Editing a minibinder against an SseB family protein

A histidine, able both to form hydrogen bonds and to pack with its ring, sat on a loop of the SseB family protein from Galactobacillus timonensis. The surrounding surface of this target mixed aromatic, aliphatic and charged side chains. An 84-residue minibinder was edited against it, and each mutant was compared with the parent sequence, meaning the best design up to that point. All structures and binding effects came from computation rather than measurement.

Target sequence: MSEKSIVHEQLKEAAAAFLKDGGQVQYRMLQEEVFHLIQQNAPVLINGIPLPKEDQVDPMGVTGPDGLFYAIIFTSLDDLDDSKQDENPSAVYIRDLIKSMFLNQKCGGIAINYVPNQHTPLIAKQTLLKLFDEALREEKAQSNNQQNRKKRADH

Starting binder sequence: MKKLKKGKGWKFEVKREYEGPKLSDFDDEFIDKALEEAFKEAKEIAKEYGLDDSFNNLFVIENFEKNKKGNYVLVIRIFIEVPE

Predicted structure:
């Protein structure tokens, strides 16, 4: 159920648009859709490698042109099936995935919707951390505004 | 700019670096302009080698490095693959 209900159509469309027309605008739109997932702390799909600890997995990935490891996320089970990899679909929260990257010097970031013999959009780890920090700052600002509105309304 | 080799299966790299004393100097407006310049150069190189405007062989990597002077460097790398 949880894996089947995970569908990120806007991210899929942004990734496809970047692969088709590749420019600064499409690249920023791709980042914006990833930012939305970070804001929501949305679950994303990975093709997992089971770990000895219960309910823990490592994501499969690809080597980027910089020689670093990029963990693959998928926007739906159908997209994971199209990857033609050994399948062990797992759902992980995107913030947890990003946190795991911070301590791994060999990790370069994420890749979105890998398909064999096609280019896969990448987002660098430092960009993900910047978006993560921005999401946290906006959460704090929203909490402060709600508190301020409640104080005024209580008068 | 790094020189790229020419031939079958050549890859081109556009690398642009922007140095500054504070990380806060690299706001979204600065990064957007830097990306725009890098993408423009990448597409100009692609045209020079006969690739059409709709090519989808770009990989974009942006990150920050700290150099030995203690300054921050925004590094933008765009990789261009030439079809055989």
């Amino acid at each position: 159920m949880s894996e089947k209900s995970i569908v990120h159509e806007q991210l899929k469309e942004a990734a496809a648009a970047f692969l088709k027309d590749g420019g600064q605008v499409q690249y920023r739109m791709l980042q914006e859709e990833v930012f939305h997932l970070i804001q929501q702390n949305a679950p994303v799909l990975i093709n997992g490698i089971p770990l000895p600890k219960e309910d823990q997995v490592d994501p499969m990935g690809v080597t980027g042109p910089d020689g670093l490891f990029y963990a693959i996320i998928f926007t739906s089970l159908d997209d994971l099936d199209d990857s033609k990899q050994d399948e062990n679909p797992s759902a992980v929260y995107i913030r947890d995935l990003i946190k795991s990257m911070f301590l791994n010097q060999k990790c370069g970031g994420i890749a979105i919707n890998y398909v064999p013999n096609q280019h896969t959009p990448l987002i660098a780890k430092q960009t993900l951390l910047k978006l993560f920090d921005e999401a946290l700052r906006e959460e704090k600002a929203q909490s402060n505004n709600q508190q301020n509105r409640k104080k005024r309304a209580d008068h | 700019m790094k020189k790229l080799k020419k031939g079958k299966g050549w890859k081109f790299e556009v690398k642009r670096e922007y140095e500054g004393p504070k990380l806060s100097d690299f706001d979204d407006e600065f990064i957007d302009k830097a990306l725009e310049e890098a993408f423009k150069e990448a597409k100009e190189i692609a045209k020079e080698y006969g690739l059409d405007d709709s090519f989808n062989n770009l990989f974009v990597i942006e990150n920050f490095e700290k150099n030995k002077k203690g300054n921050y460097v925004l590094v933008i790398r765009i990789f261009i693959e030439v079809p055989e």

The first mutant combined E36Y, in the binder's helix, with L58A, in its second strand. Neither old residue had assignable contacts, because the starting design could not be placed reliably on the target. Carrying both edits, the binder was predicted to bind much like the parent sequence. Y36 lay against target Q24 and A58 grazed target F18, but these contacts brought no evident net benefit, and neither edit was kept.

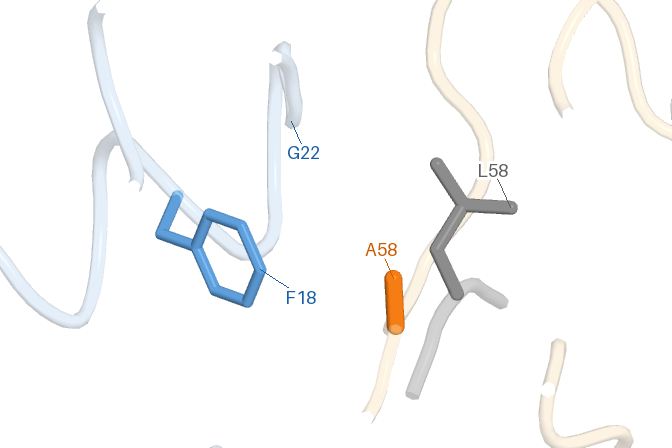
Binder edit L58A, with the old side chain in gray, the new one in orange, and target F18 and G22 in blue. Each close-up shows one of several predicted models, with close polar atoms joined by dashes; some don't hold up in repeat predictions, and the text doesn't count them.

F59Y added a hydroxyl to a second-strand phenylalanine whose contacts were likewise undefined. Once the binder acquired this edit, the complex was predicted to be more stable. Y59 packed against target P65, H119 and L122 and formed a hydrogen bond to H119. Tyrosine probably suited this spot because its ring could cover the proline and leucine while its polar tip met the histidine. F59Y entered the parent sequence.

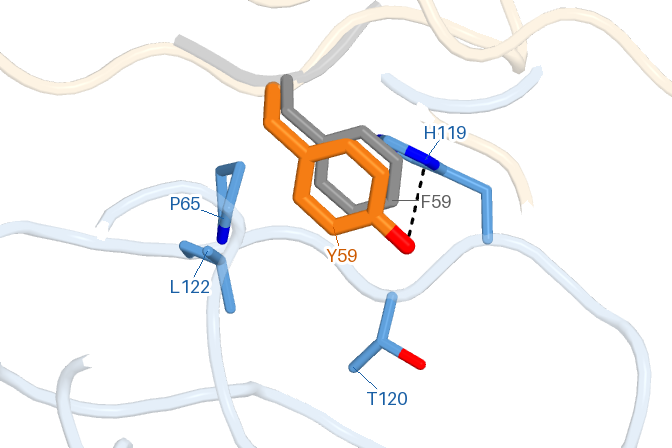
Binder edit F59Y beside target P65, H119, T120 and L122.

K3Y replaced a binder loop lysine that had no lasting contact with the target. The K3Y mutant performed better than the parent sequence in the predictions. The tyrosine found no consistent partner either, although elsewhere binder N56 gained hydrogen bonds to the backbone of target L19 and K20. Any benefit was presumably indirect, since contacts at position 3 did not explain it. The edit was kept.

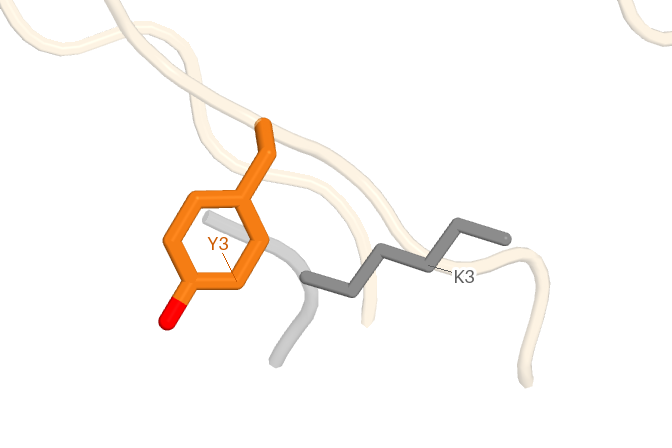
Binder edit K3Y, with the old binder overlaid on the new pose and no target residue near enough to draw.

E81Y, in the binder's third strand, replaced a glutamate that hydrogen-bonded to target H119. This edit was predicted to disfavor binding. Y81 made no persistent contact with the target, and binder Y59 also lost its hydrogen bond to H119. The bulky ring may have disturbed the arrangement around the histidine without supplying anything in return. E81 stayed.

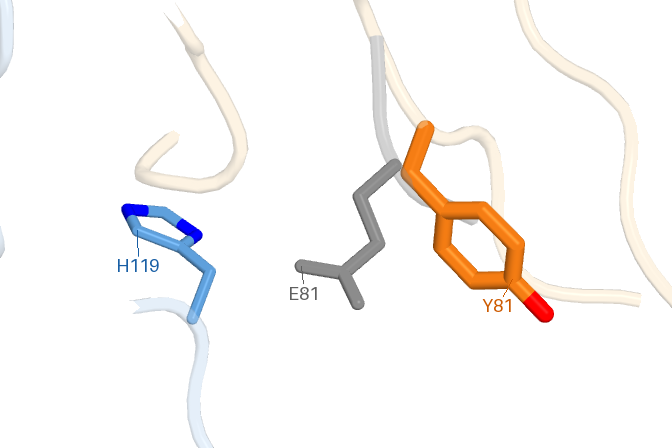
Binder edit E81Y beside target H119.

N57I changed a binder loop asparagine that only brushed target H119. Following this edit, the modelled complex was less stable. I57 lightly touched target F18 and G22, and binder L58 now packed against H119. Meanwhile binder N56 lost its bond to the backbone of target L19, and binder D28 and L35 lost their contacts with target R28. Isoleucine branches close to the backbone and may have forced a less suitable loop shape. The edit was dropped.

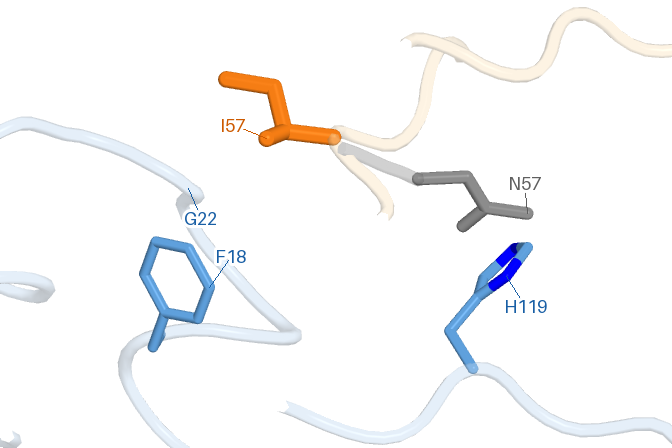
Binder edit N57I with target F18, G22 and H119.

L35T and L58S together exchanged two binder leucines for small polar residues. L35, on the helix, had rested against target Q24, Y27 and R28, while the backbone of L58 had hydrogen-bonded to target H119. With this pair, the binder was expected to bind worse than the parent sequence. It could no longer be positioned with confidence. Loss of the helix's nonpolar packing was a plausible cause, but the effects of the two edits could not be separated. Both leucines were retained.

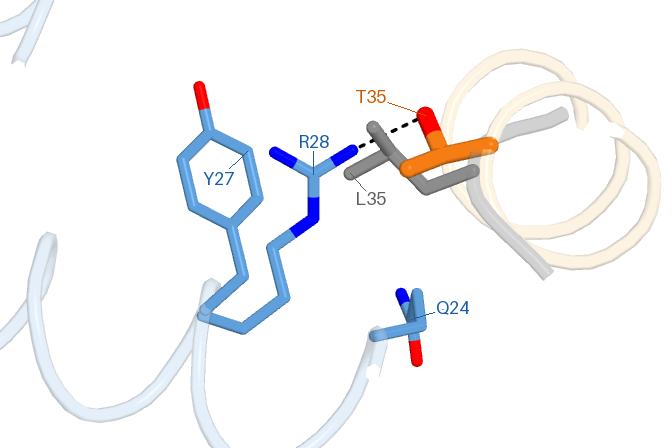
Binder edit L35T with target Q24, Y27 and R28.

D32Q removed the charge from a binder helix residue that formed a hydrogen bond to target Q24 and a salt bridge with target R28. With glutamine in place, the complex was computed to be about as stable as before. Q32 only skimmed those two residues, which suggested that the aspartate's interactions had been worth little. Salt bridges at a surface often contribute little, because water competes for both charges. The parent sequence was unchanged.

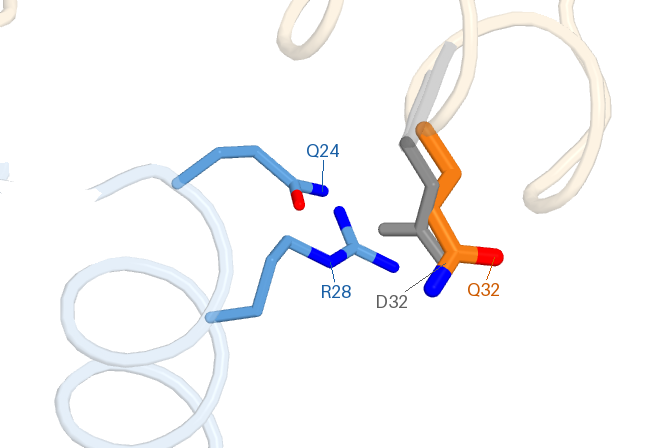
Binder edit D32Q beside target Q24 and R28.

I61Y replaced an isoleucine in the binder's second strand that packed against target P65 and D66. Against the target, this mutant was predicted to perform far worse than the parent sequence. No reliable bound arrangement emerged, so there were no new contacts to inspect. The space beside the target loop probably accommodated a compact aliphatic group but not a long, rigid ring. I61 remained.

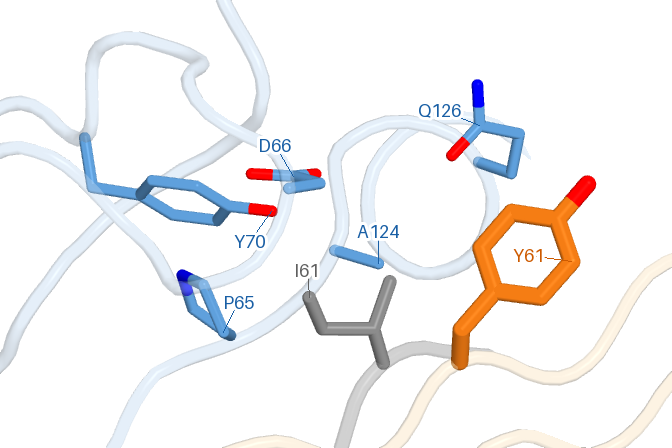
Binder edit I61Y with target P65, D66, Y70, A124 and Q126.

E81D shortened the binder glutamate that hydrogen-bonded to target H119 while preserving its charge. The edit had a roughly neutral influence on predicted binding. D81 had no steady partner, binder D28 and L35 lost their contacts with target R28, and binder N56 lost its bond to the backbone of target K20. The bond from position 81 to the histidine thus appeared dispensable, implying that tyrosine there had done something more than remove it. E81D was not adopted.

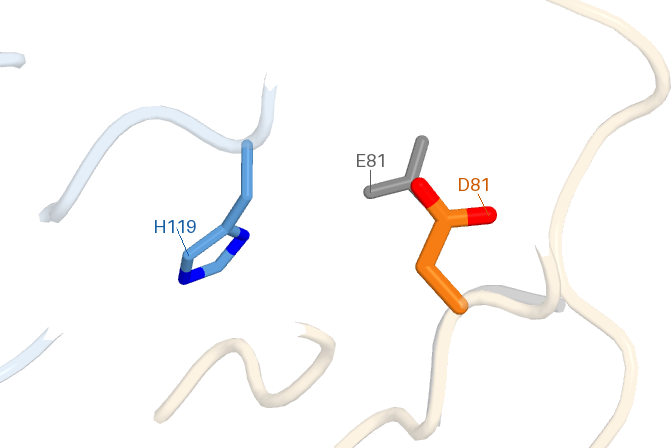
Binder edit E81D beside target H119.

V60L enlarged a valine in the binder's second strand that lay against target Y27. After this edit, the complex was predicted to be less stable. L60 still met Y27, and the backbone of binder N56 gained a hydrogen bond to target H119. However, binder L35 came away from target R28, and binder N56 and Y59 lost their bonds to target K20 and H119, respectively. Leucine may have fitted less well, being longer and less inclined to form strands. Valine was kept.

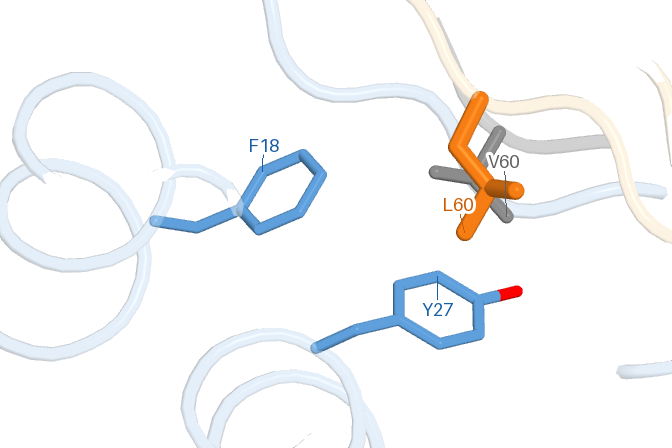
Binder edit V60L with target F18 and Y27.

F64Y added a hydroxyl to a binder phenylalanine, farther along that strand, that made only glancing contact with target Q126 and K130. Carrying F64Y, the binder was predicted to bind better than the parent sequence. Y64 packed against K130 and hydrogen-bonded to it, while its backbone bonded to Q126. Binder L4 also gained contact with target V62. Tyrosine likely suited the lysine by offering a ring for its carbon chain and an oxygen for its charged end. The edit was carried forward.

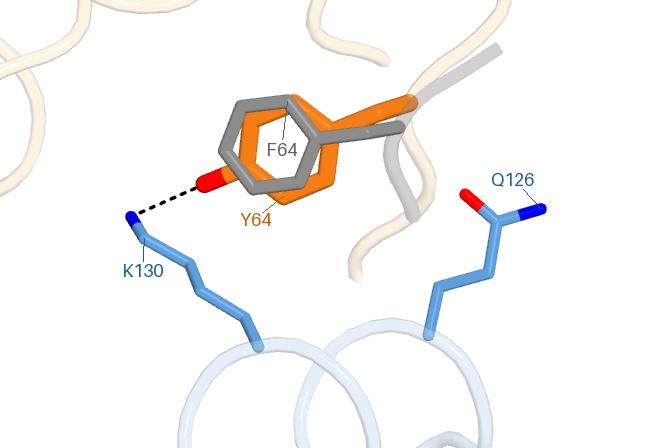
Binder edit F64Y beside target Q126 and K130.

L4K put a charge in place of the binder loop leucine that now rested on target G61 and V62. When the binder acquired this edit, the modelled complex was about as stable as before. K4 made no sustained contact with the target, so the leucine's packing had probably been peripheral. The parent sequence kept L4.

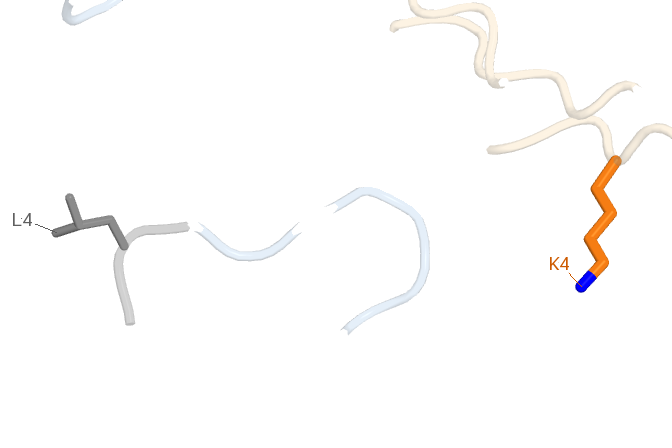
Binder edit L4K, with the old binder overlaid on the new pose and no target residue near enough to draw.

Y59F removed the hydroxyl from binder Y59, which at this stage packed against target P65, H119 and L122 without its earlier hydrogen bond. The mutant's predicted performance was far worse than that of the parent sequence. F59 still touched P65 and L122 but not H119. Binder L58 lost its backbone bond to H119 and binder I61 lost its packing with P65, although binder N57 and E81 gained bonds to the histidine. A polar tip at position 59 seemed to help seat the strand even without a steady hydrogen bond of its own. The reversal was rejected.

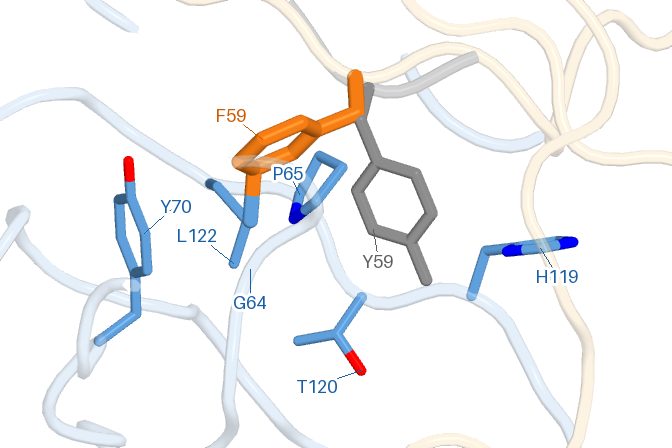
Binder edit Y59F with target G64, P65, Y70, H119, T120 and L122.

E62Q exchanged an acid for an amide at a binder strand position that hydrogen-bonded to target Q31. This edit within the binding region was computed to favor binding. Q62 kept that bond and added one from its backbone to target T127. The binder also shifted: its F26 backbone bonded to target K130, and its I31 and E36 packed against target R28 and Q24, respectively. Binder L4 left target V62, and binder D32 and L35 lost their contacts with Q24. A neutral amide may have been easier to bury than a charge, though the shift made the cause hard to localize. E62Q joined the parent sequence.

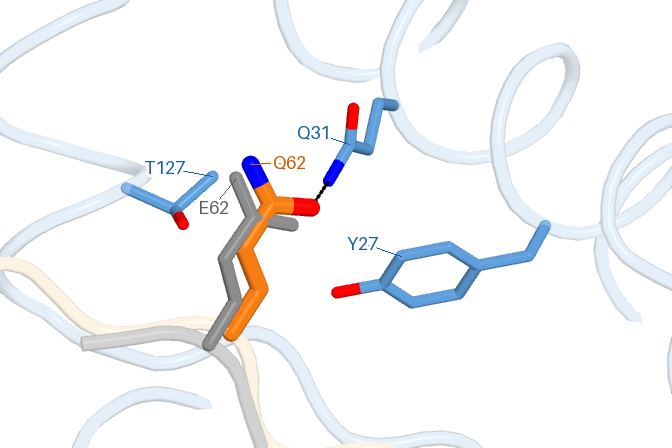
Binder edit E62Q with target Y27, Q31 and T127.

N56I and N63F made two binder asparagines hydrophobic. N56, in a loop, had packed against target L19 and K20 and hydrogen-bonded to their backbone, while N63, in the second strand, had touched target Q126. Following these edits, the predicted complex was far less stable. I56 had no lasting contact, whereas F63 still met Q126. Binder I31 lost its packing with target R28, and the backbone of binder Y64 regained a bond to Q126. Loss of the loop's polar attachment seemed the likelier cause, but neither edit was tested alone. Both were discarded.

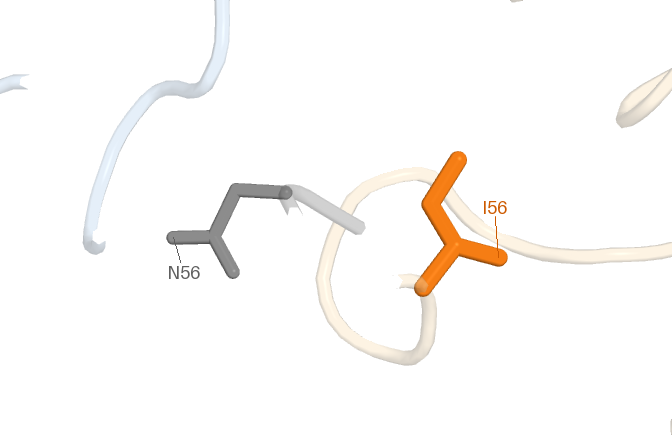
Binder edit N56I, with the old binder overlaid on the new pose and no target residue near enough to draw.

D32Y placed an aromatic ring where the binder's helix aspartate formed a salt bridge with target R28. Bearing this edit, the binder was expected to bind worse than the parent sequence. Y32 just grazed target Q24 and V25, while binder Y59 recovered its hydrogen bond to target H119. Glutamine had earlier given up the salt bridge at no apparent cost, so a large, poorly packed ring was perhaps the problem, although the parent sequence had changed in between. D32 stayed.

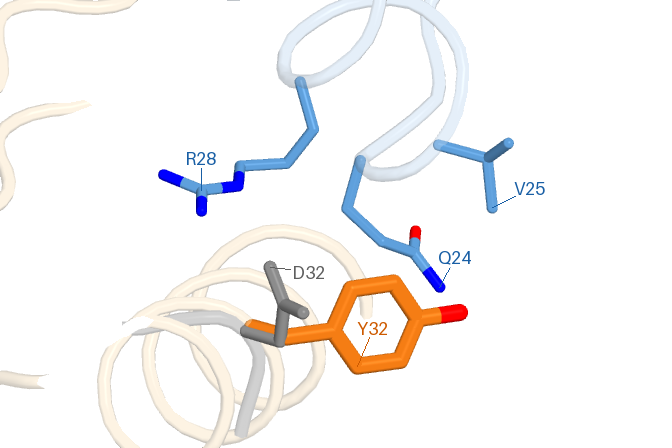
Binder edit D32Y with target Q24, V25 and R28.

F55Q and Y59Q replaced two binder aromatics with glutamine. F55, in a loop, had no regular contact with the target, and Y59 lay against target P65, H119 and L122. Once the binder acquired both edits, the complex was predicted to be more stable. Q55 brushed target K20, while Q59 packed against P65 and L122 and hydrogen-bonded to the backbone of target T120. Binder N56 traded its side-chain bonds to the backbone of target L19 and K20 for one to that of F18, and binder N63 gained contact with target A124. Glutamine, like tyrosine, may have supplied the polar tip that phenylalanine lacked at position 59, but the gain could be credited only to the pair. Both edits were kept.

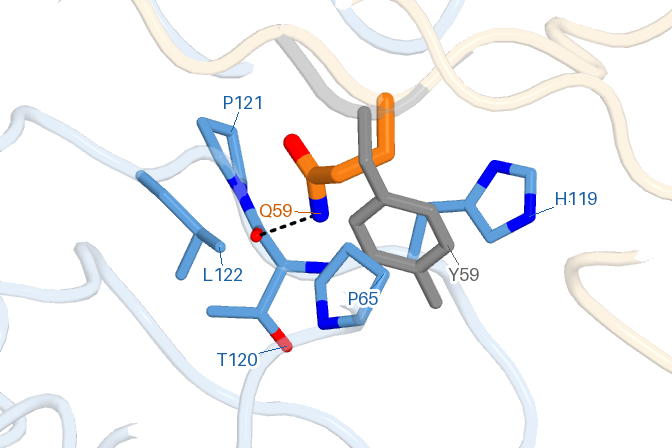
Binder edit Y59Q with target P65, H119, T120, P121 and L122.

This mutant was the best design overall. It differed from the start by K3Y, F55Q, F59Q, E62Q and F64Y, had a confidently modelled interface, and was predicted to perform far better than the starting binder.

Final binder sequence: MKYLKKGKGWKFEVKREYEGPKLSDFDDEFIDKALEEAFKEAKEIAKEYGLDDSQNNLQVIQNYEKNKKGNYVLVIRIFIEVPE

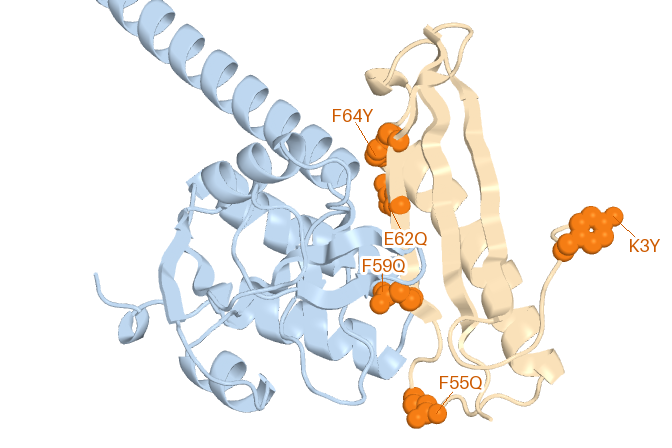
The whole final complex, with the target in pale blue, the binder in pale orange, and side chains that differ from the start as orange spheres.

The predictions favored an interface built around the binder's second strand. Position 59 did best with a side chain that packed against target P65 and L122 and offered a polar end to the loop bearing H119 and T120. Compact, branched V60 and I61 suited target Y27 and P65, respectively. Neutral glutamine was preferred at position 62, facing target Q31, and tyrosine at position 64, beside target K130. Around this strand, the favored design retained loop asparagines at 56 and 57, the former bonded to the target's backbone. Its helix laid L35 against target Y27 and R28 and the untested F39 against the patch around target F18 and Y27. Tyrosine at binder position 3 was also favored, for no clear structural reason.

The predictions argued against phenylalanine at binder position 59, leucine at 60, isoleucine at 57, and tyrosine at 32, 61 or 81. They also disfavored making 35 and 58 small and polar together, or 56 and 63 hydrophobic together. On the whole, they rewarded close packing combined with uncharged polar groups more than added hydrophobic bulk.